This site sets a mixed problem. Much of its surface is greasy, made of leucine, phenylalanine and methionine side chains, and this needs to be covered by oily groups. Set among them are tyrosines, which offer both a flat ring and a polar hydroxyl, and acidic and basic residues that penalize a badly placed charge. A binder has to bury the oil without leaving charges unanswered. The target is a 14-3-3 domain-containing protein from Bdelloidea, and the sequence shown may be one domain of it. 14-3-3 proteins are best known for recognizing phosphorylated partners. Every structure and every gain or loss in binding described here is computed; none has been measured.

Target sequence: MDEVFMKASLCYLTNRCDEGFELINLSIKSSNNDIYLNWEEEEVFCLISMNIIEKRFQSWIRLNRILVKTDHFKKRQSIKIYIKIILNEINLYSKNIFLLINKYLLKPSISVHLRIFYLKIQGDIHFLLSQTSISEKKLEHMHSSLNFYNQSLEICYHHAFYQLLLSITYNKALVLQFLFFFFLFI

Starting binder, a 70-residue minibinder: MKKLLKKIADEIYKEVIEVAKKRGDNVEEVEKEVKEVLAIAYETDDDDDDDIYLILFALDRYGYKGDRRR

Predicted structure:
């Protein structure tokens, strides 16, 4: 495993994924499109990328709960400022992950398993972005999520990756459920 | 919400097993692997809406590790 990805793996194991992601990001972007990750390095990239999004999404949920319970005007304004910061971070990291995948990592030569997984991750991120969005933007993200899940499943059905098949199919079912609720309450 | 999530997980489990049957794979082996992933969905005791997202990410992580072991 490359030294940069070894350090990033240690960052993941010690709950320092922001630092780990920056190491990977700089390494990939400095490669002049010649980077070829082995499966261990691809795993580190995927785990760190999902972690930095997931923890911010959980922070967004917690801040909204605190906001609902808070009556003090100044305290509410401080919470709203932090919510905007978290949302901006989610959007910026999401765009960066999409760029890394689509410009550098999603090559014709990668394994079928990894291709399925890069498509699934993009579906997952769009699903999360739909949850922090409203109105037309929320709907756009739900449809993007489904599009990526469907592309992933189109490939996955031809292979014996049953845990991955379960995971993708379950996440797709959740998006469809939220789409049903979205149209029910319009 | 937790009840709805468990129902969805059960339905998806059945779909995955049917795919394995159609492909002629070892159903008992597939059931064992897939049940490991579902265990996370059934361990959560909270009825909070946040659990839907924790289950989402937990299933994602098992997708990585399960395939690596093969």
């Amino acid at each position: 495993m490359d030294e940069v990805f070894m350090k990033a793996s240690l960052c993941y194991l010690t709950n320092r994924c922001d630092e780990g992601f920056e190491l990977i990001n700089l390494s990939i972007k400095s490669s002049n499109n010649d980077i070829y990750l082995n499966w261990e390095e691809e795993e580190v990239f995927c785990l760190i990328s999902m972690n930095i999004i997931e923890k911010r999404f959980q922070s967004w949920i917690r801040l909204n709960r605190i906001l609902v319970k808070t009556d003090h005007f100044k305290k509410r304004q401080s919470i709203k400022i932090y919510i905007k910061i978290i949302l901006n971070e989610i959007n910026l990291y999401s765009k960066n992950i999409f760029l890394l995948i689509n410009k550098y990592l999603l090559k014709p030569s990668i394994s079928v398993h990894l291709r399925i997984f890069y498509l699934k991750i993009q579906g997952d991120i769009h699903f999360l972005l739909s949850q922090t969005s409203i109105s037309e933007k929320k709907l756009e993200h739900m449809h993007s999520s489904l599009n990526f899940y469907n592309q992933s499943l189109e490939i996955c059905y031809h292979h014996a990756f049953y845990q991955l098949l379960l995971s993708i199919t379950y996440n797709k079912a959740l998006v469809l459920q939220f789409l049903f609720f979205f149209f029910l309450f319009i | 919400m937790k009840k709805l999530l468990k129902k969805i997980a059960d339905e998806i489990y059945k779909e995955v097993i049917e795919v394995a049957k159609k492909r002629g794979d070892n159903v008992e082996e597939v059931e064992k692997e897939v049940k490991e992933v579902l265990a996370i969905a059934y361990e959560t005791d909270d009825d909070d809406d946040d659990d839907i997202y924790l289950i989402l990410f937990a299933l994602d992580r098992y997708g990585y590790k399960g395939d690596r072991r093969r």

The binder is three helices. In the starting model, helix 1 lays I8, I12, V16 and V19 along the target's Y157, L165, L166 and Y170. Helix 2 adds V34, V37 and L38 near the target's Y162 and L166. Helix 3 reaches two regions: binder I52 meets the target's L174 and F178, while binder F57, R61 and Y64 face M50, E54 and F117.

## Trial 1: V16S + A20V + L59P

Three changes are made to the starting design. In helix 1, V16 lies against the target's Y162, L165 and L166, and A20 touches Y162. In helix 3, L59 rests on Y170. The trio is predicted to be very harmful, and the starting design remains the best design so far. The model finds no placement it trusts, so new contacts can't be read. Proline commonly disrupts a helix and serine is a poor match for oily neighbors, but the trial can't separate the three changes.

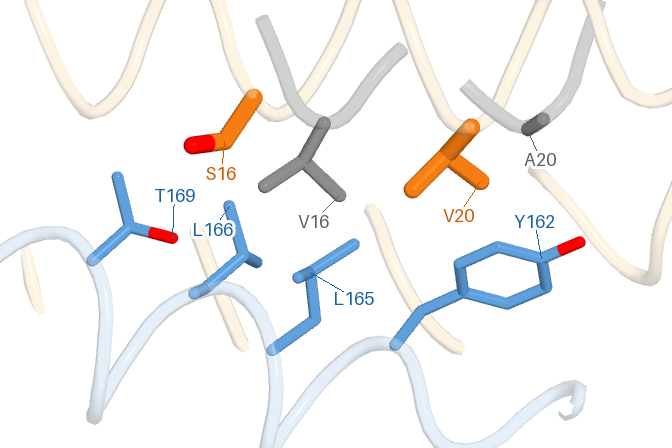
V16S and A20V beside the target's Y162, L165, L166 and T169, with the old side chains gray, the new ones orange and the target's residues blue. Only one of the repeated predictions is pictured each time, with dashes for its possible hydrogen bonds; some don't hold up in repeat predictions, and the text doesn't count them.

## Trial 2: L4R + E36D

L4, near the start of helix 1, covers part of the target's Q177. E36, on helix 2, only grazes Q163. By the model, the pair is far less likely to bind, and neither change is kept. Again there is no reliable placement to inspect. E36D preserves the negative charge, whereas L4R puts a charge where an oily side chain was; that may be the larger disturbance, though the two are not tested apart.

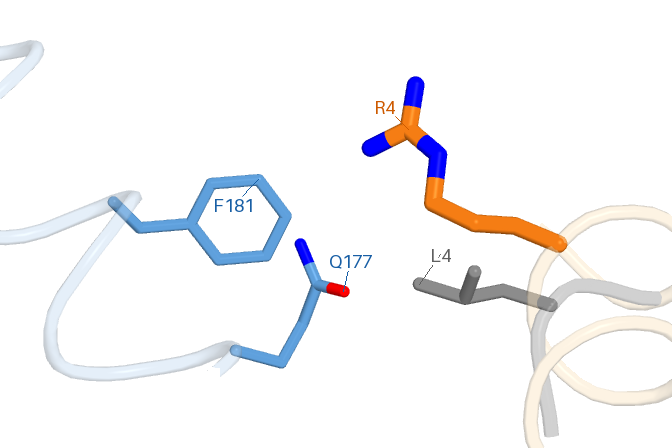
L4R near the target's Q177 and F181, with the variant laid onto the earlier design's pose.

## Trial 3: D48L + L56H

D48, in the loop before helix 3, forms a salt bridge with the target's R65. L56, on helix 3, rests on F127 and N171. The calculation sees almost no difference, and the best design so far stays as it was. Both new residues lose lasting contact with the target. Elsewhere, the binder's R69 gains a hydrogen bond to the backbone of A160, which may offset part of the loss.

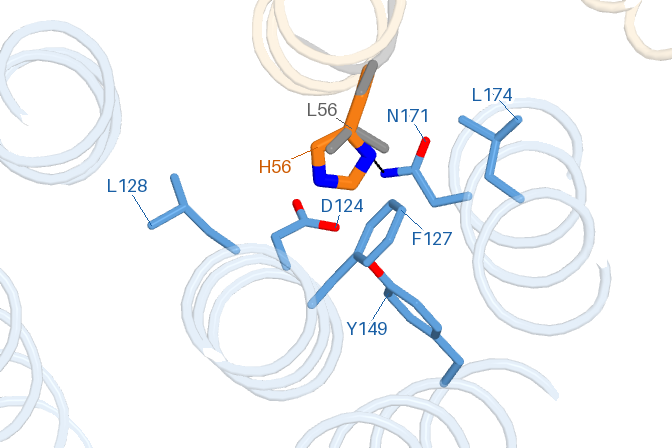
L56H among the target's D124, F127, L128, Y149, N171 and L174.

## Trial 4: I12Y

I12 sits mid-helix 1, against the target's L166, T169 and Y170. This single change replaces it with a larger, aromatic side chain carrying a hydroxyl. It is strongly disfavored by the calculation and is dropped. The model gives no dependable pose, so the cause stays uncertain; the likeliest reason is that tyrosine is too bulky for this spot.

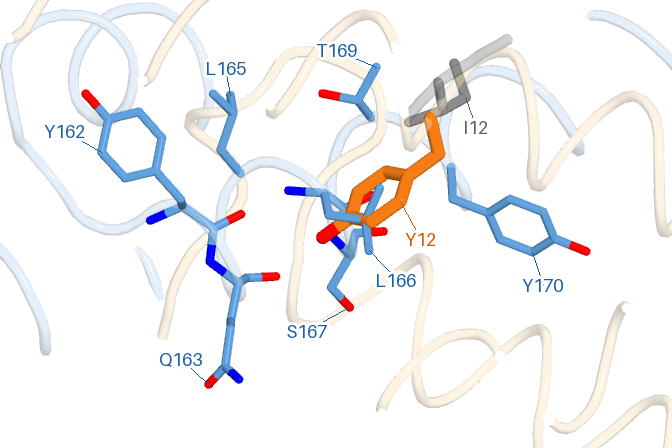
I12Y near the target's Y162, Q163, L165, L166, S167, T169 and Y170, with the variant laid onto the earlier design's pose.

## Trial 5: D60N

D60, on helix 3, forms a salt bridge with the target's K120 but also lies close to D124, another negative charge. Asparagine is similar in size and has no charge. The change is predicted to be helpful, and N60 is carried forward. It hydrogen-bonds to K120 and N171. Relief from the repulsion with D124 probably outweighs the lost salt bridge, even though A9 no longer rests on Y170 and R23 loses its packing against Y162.

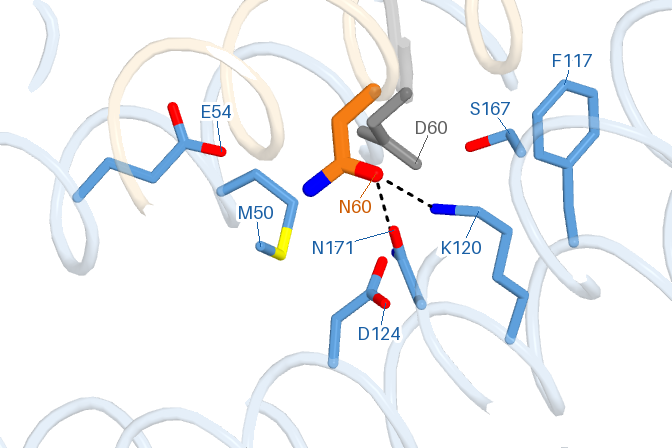
D60N among the target's M50, E54, F117, K120, D124, S167 and N171.

## Trial 6: V16A + G63A

V16 still covers Y162, L165 and L166 on the target. G63, late in helix 3, lightly touches F117 and L164. Together the changes are predicted to be harmful, so both are set aside. A63 now rests on L164, but A16 keeps only a faint touch on Y162. Nearby, V19 loses L165, V34 loses Y162, and R23 loses its hydrogen bond to Y162. Alanine's smaller oily surface is a plausible reason, despite new contacts made by I8, Y53 and L56.

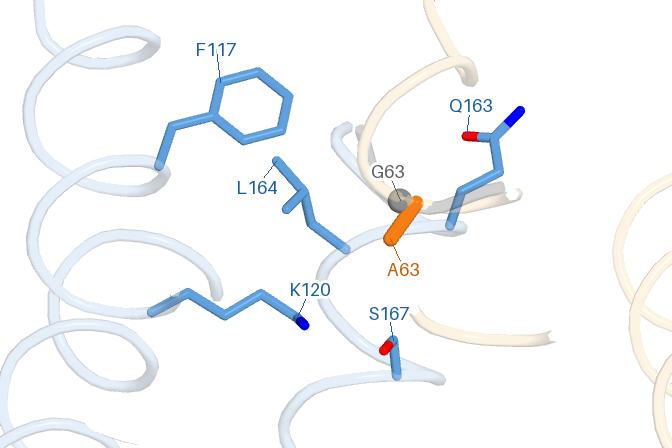
G63A near the target's F117, K120, Q163, L164 and S167.

## Trial 7: V16A

Here the helix 1 change is made alone, on the same best design so far, with V16 again against Y162, L165 and L166. By the model, the variant is much less likely to bind, and V16 stays. A16 has no lasting contact, and the whole binder is placed differently. This isolates the cost of trimming V16, probably through lost oily surface. The milder loss in the previous trial hints that G63A may help, but does not prove it.

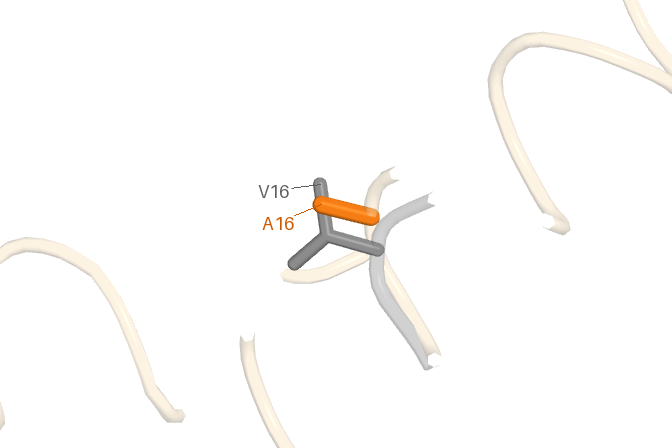
V16A with the old binder laid onto the new pose, where no target residue is close enough to be drawn.

## Trial 8: V37F + L56F + G63A

V37, on helix 2, touches the target's Q163; L56 rests on F127 and N171; G63 grazes F117 and L164. The trio is favored by the calculation, and all three changes are carried forward. F37 reaches L166, S167 and Y170, while F56 covers D124, F127, L128 and N171. A63 still makes only light contact. The larger aromatic surfaces are a likely source of the gain, though the trial doesn't divide credit among the three. The cost is some contact by V16, V34 and L38.

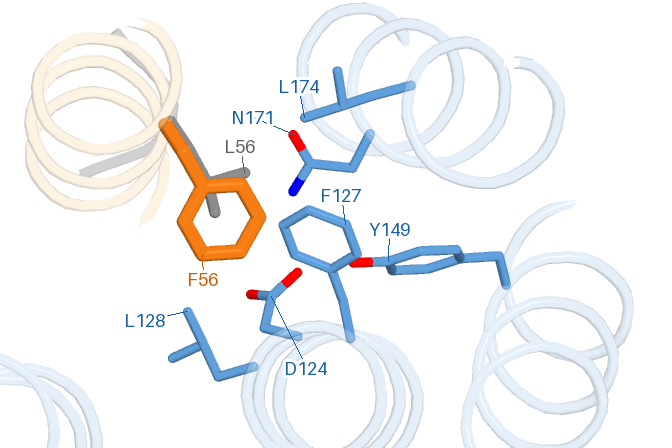
L56F among the target's D124, F127, L128, Y149, N171 and L174.

## Trial 9: I52V

I52, at the start of helix 3, lies against the target's L174. Valine is also oily, but slightly smaller. The change is predicted to be harmful, and I52 is retained. The residue's own contacts don't explain this, since V52 touches both L174 and F178. The visible losses are on helix 1: L5 leaves Y170, and I8 leaves A173 and L174.

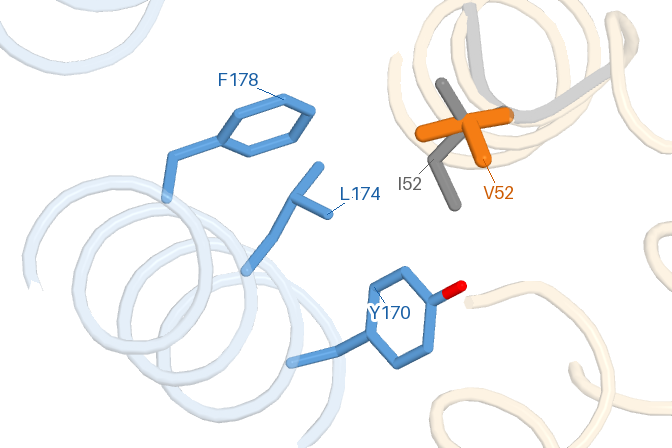
I52V beside the target's Y170, L174 and F178.

## Trial 10: E15M + F57L + R61N

On helix 1, E15 hydrogen-bonds to the target's Y157. On helix 3, the binder's F57 covers M50, E54, L128 and the target's own F57, while R61 forms a salt bridge with E54. The three changes together are disfavored by the calculation, and none is kept. M15 finds oily contact with L165 and T169, but L57 meets only E54 and Q58, and N61 just brushes Y12. Losing the aromatic ring and the charge pairing may both matter; the trial can't rank them.

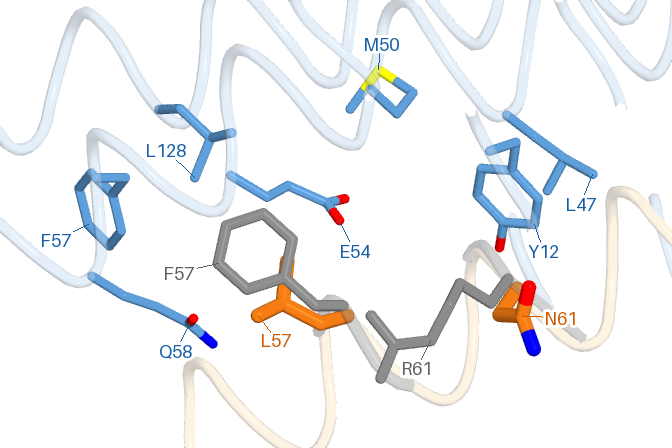
F57L and R61N near the target's Y12, L47, M50, E54, F57, Q58 and L128.

## Trial 11: R23K + R70K

R23, at the end of helix 1, hydrogen-bonds to Y162 and to the backbone of H158, and rests on H159 and A160. R70, at the binder's tail, skims W39 and F161. Both changes keep a positive charge. The pair is predicted to be very harmful, and both arginines stay. K23 makes only glancing contacts, and K70 none that last. E15 also loses its bond to Y157, and R68 its salt bridge with E43. Charge alone does not seem to replace arginine's contacts here.

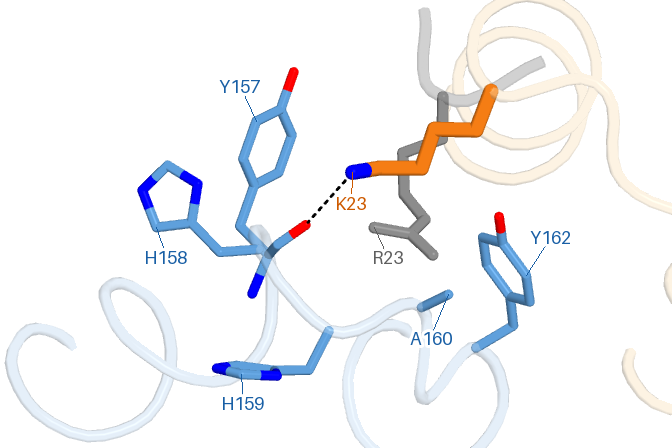
R23K near the target's Y157, H158, H159, A160 and Y162.

## Trial 12: L54M + F57Q

L54, on helix 3, barely meets the target's Q58. Binder F57 again covers M50, E54, F57 and L128. By the model, this pair is far less likely to bind, and it is discarded. M54 behaves much as L54 did, but Q57 keeps only E54. A polar side chain is a poor replacement for an aromatic one beside M50 and L128, which is the likelier cause, though not an isolated one.

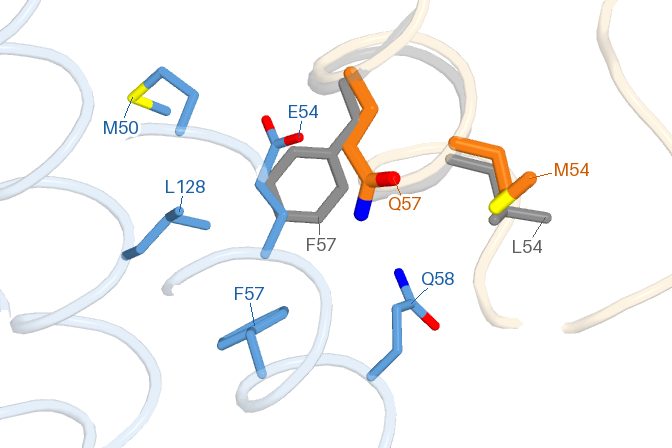
F57Q and L54M near the target's M50, E54, F57, Q58 and L128.

## Trial 13: R70K

The tail change is now made alone. R70 has only light contact with the target's W39 and F161. It is predicted to be harmless, bringing no real gain, and R70 stays. K70 has no lasting contact, so little was there to lose. This also points to R23K as the main source of the harm when the two were combined.

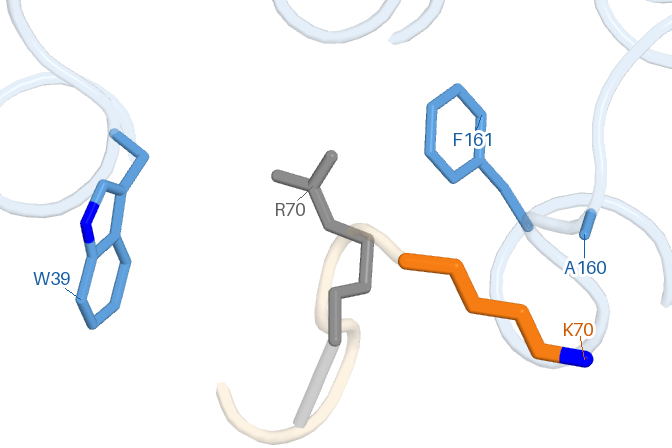
R70K near the target's W39, A160 and F161.

## Trial 14: I12A + A41V

I12 rests on L166, T169 and Y170. A41, near the end of helix 2, has no lasting contact. One change shrinks an oily side chain and the other enlarges one. The pair is predicted to be helpful, and both changes are carried forward. A12 keeps T169 and Y170, and V41 now reaches Y170. L4 gains F181, I8 gains Q177 and A9 regains Y170, while L5 loses Y170. Helix 1 may settle better over a small residue at position 12, but the two changes share the credit.

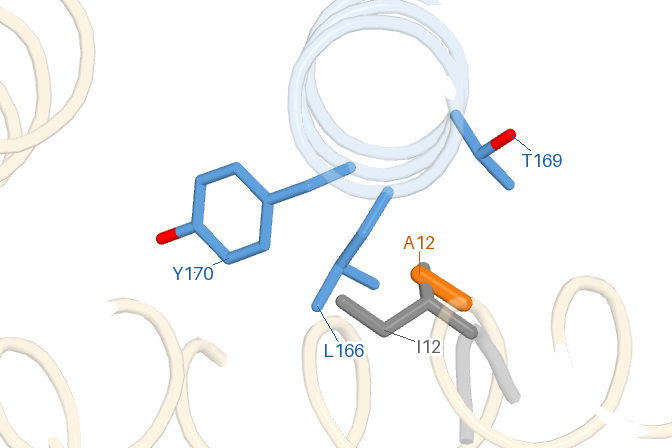
I12A beside the target's L166, T169 and Y170.

## Trial 15: R23K + F37V + I52L

R23 bonds to Y162 and the backbone of H158; F37 covers L166, S167 and Y170; I52 rests on L174 and F178. The model barely distinguishes this trio from the best design so far, which is left unchanged. K23 now hydrogen-bonds to the backbone of Y157, V37 touches Q163 and L166, and L52 keeps both of its partners. The new lysine contact may soften the loss of arginine, but opposing effects could also be hidden within the trio.

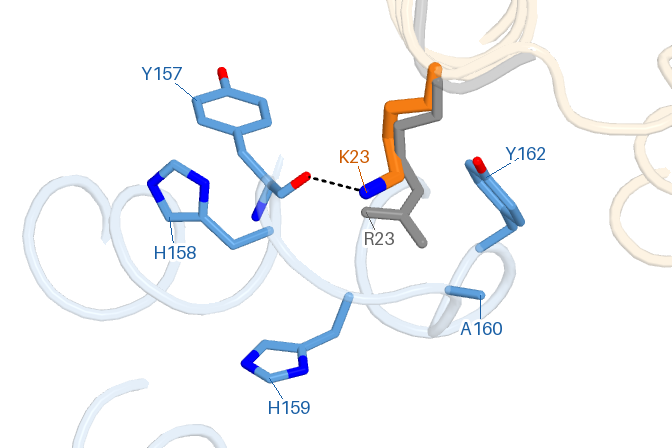
R23K near the target's Y157, H158, H159, A160 and Y162.

## Trial 16: T44L + Y64F

T44, in a loop, has no lasting contact. Y64, on helix 3, covers the target's C46, L47, M50, F117 and I121, and hydrogen-bonds to D124. The pair is disfavored by the calculation, and neither change is kept. L44 still touches nothing lasting. F64 keeps C46 and F117 and adds E43, but loses the other oily contacts. It also lacks the hydroxyl that could bond to D124, a likely part of the cost.

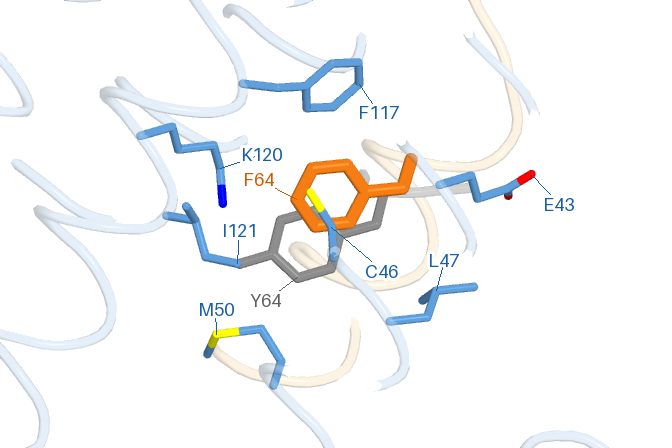
Y64F among the target's E43, C46, L47, M50, F117, K120 and I121.

## Trial 17: D50E

D50, in the loop before helix 3, has no lasting contact in the best design so far. Glutamate carries the same charge on a longer side chain. The change is predicted to be neutral, so D50 remains. E50 does form a salt bridge with the target's R65, and D67 gains F117, but I8 loses Q177. A charge pair at this loop seems to add little overall.

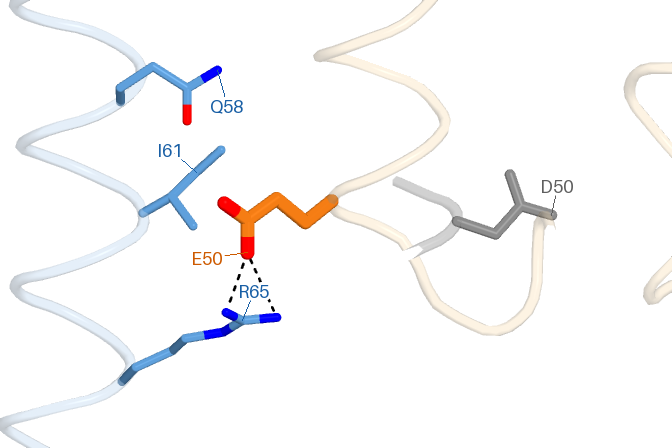
D50E near the target's Q58, I61 and R65, with the old binder laid onto the new pose.

## Trial 18: A12L + F56G + N60L

A12 rests on T169 and Y170; F56 covers D124, F127, L128 and N171; N60 hydrogen-bonds to K120 and N171. By the model, the trio is much less likely to bind, and all three changes are rejected. L12 keeps its two partners, but G56 has no side chain to cover the oily patch, and L60 trades its polar bonds for contact with M50. The binder shifts, and L4 and I8 lose contacts too. No single change can be blamed.

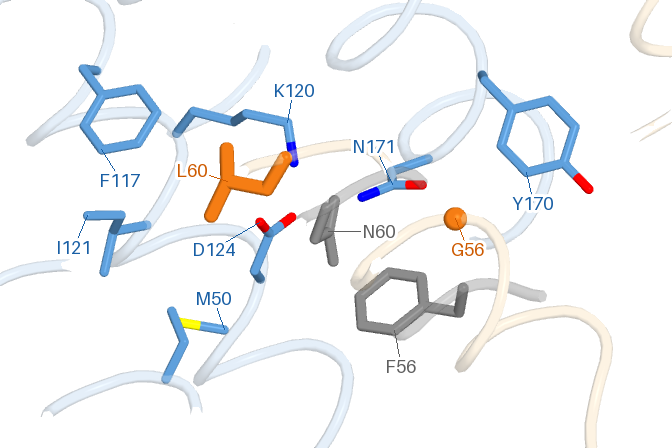
F56G and N60L near the target's M50, F117, K120, I121, D124, Y170 and N171.

## The overall best, and what this target wants

The best design overall is the one reached in trial 14. It carries I12A, V37F, A41V, L56F, D60N and G63A, and is predicted to bind far better than the starting design.

Final binder: MKKLLKKIADEAYKEVIEVAKKRGDNVEEVEKEVKEFLAIVYETDDDDDDDIYLIFFALNRYAYKGDRRR

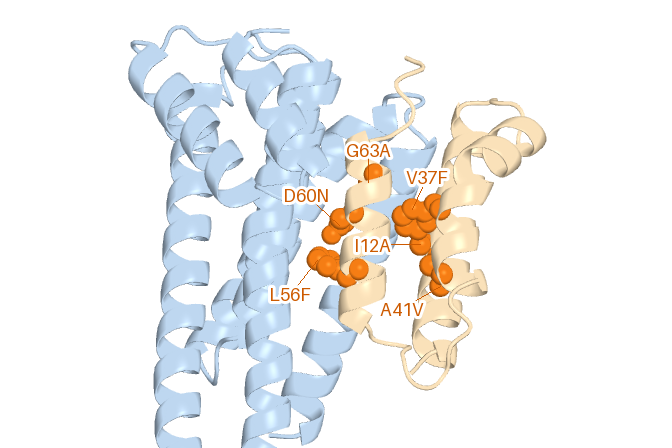
The whole final complex, with the target pale blue, the binder pale orange and the side chains that differ from the start shown as orange spheres.

The predictions favor an oily helix 1 against the target's Y162, L165, L166 and Y170. V16 is the clearest anchor, since trimming it to alanine is harmful even alone. Position 12 seems to want something small: tyrosine is harmful alone, alanine arrives in a helpful pair, and leucine appears in a harmful trio. An oily residue is the safer choice at position 4, though arginine was tried there only alongside another change.

On helix 3, position 60 favors a neutral polar residue that can bond to K120 and N171 without setting a negative charge beside D124. Aromatic residues suit positions 56 and 57, facing the F127 and L128 region, with firmer doubt at 56, where histidine is tolerated in one pair. Y64 pairs oily contact with a polar bond to D124, and R61 answers E54; both look worth keeping, though neither was tested alone. I52 should not shrink to valine, while leucine passes within a neutral trio.

Elsewhere the evidence is looser. Phenylalanine at 37 arrives with a helpful trio, yet valine returns there without clear cost. Arginine at 23 looks valuable in one setting and replaceable by lysine in another. Position 70 accepts lysine, and position 50 accepts glutamate. The things to avoid are lost oily surface at V16, bulk at position 12, polar replacements under the aromatic contacts, and negative charge near D124.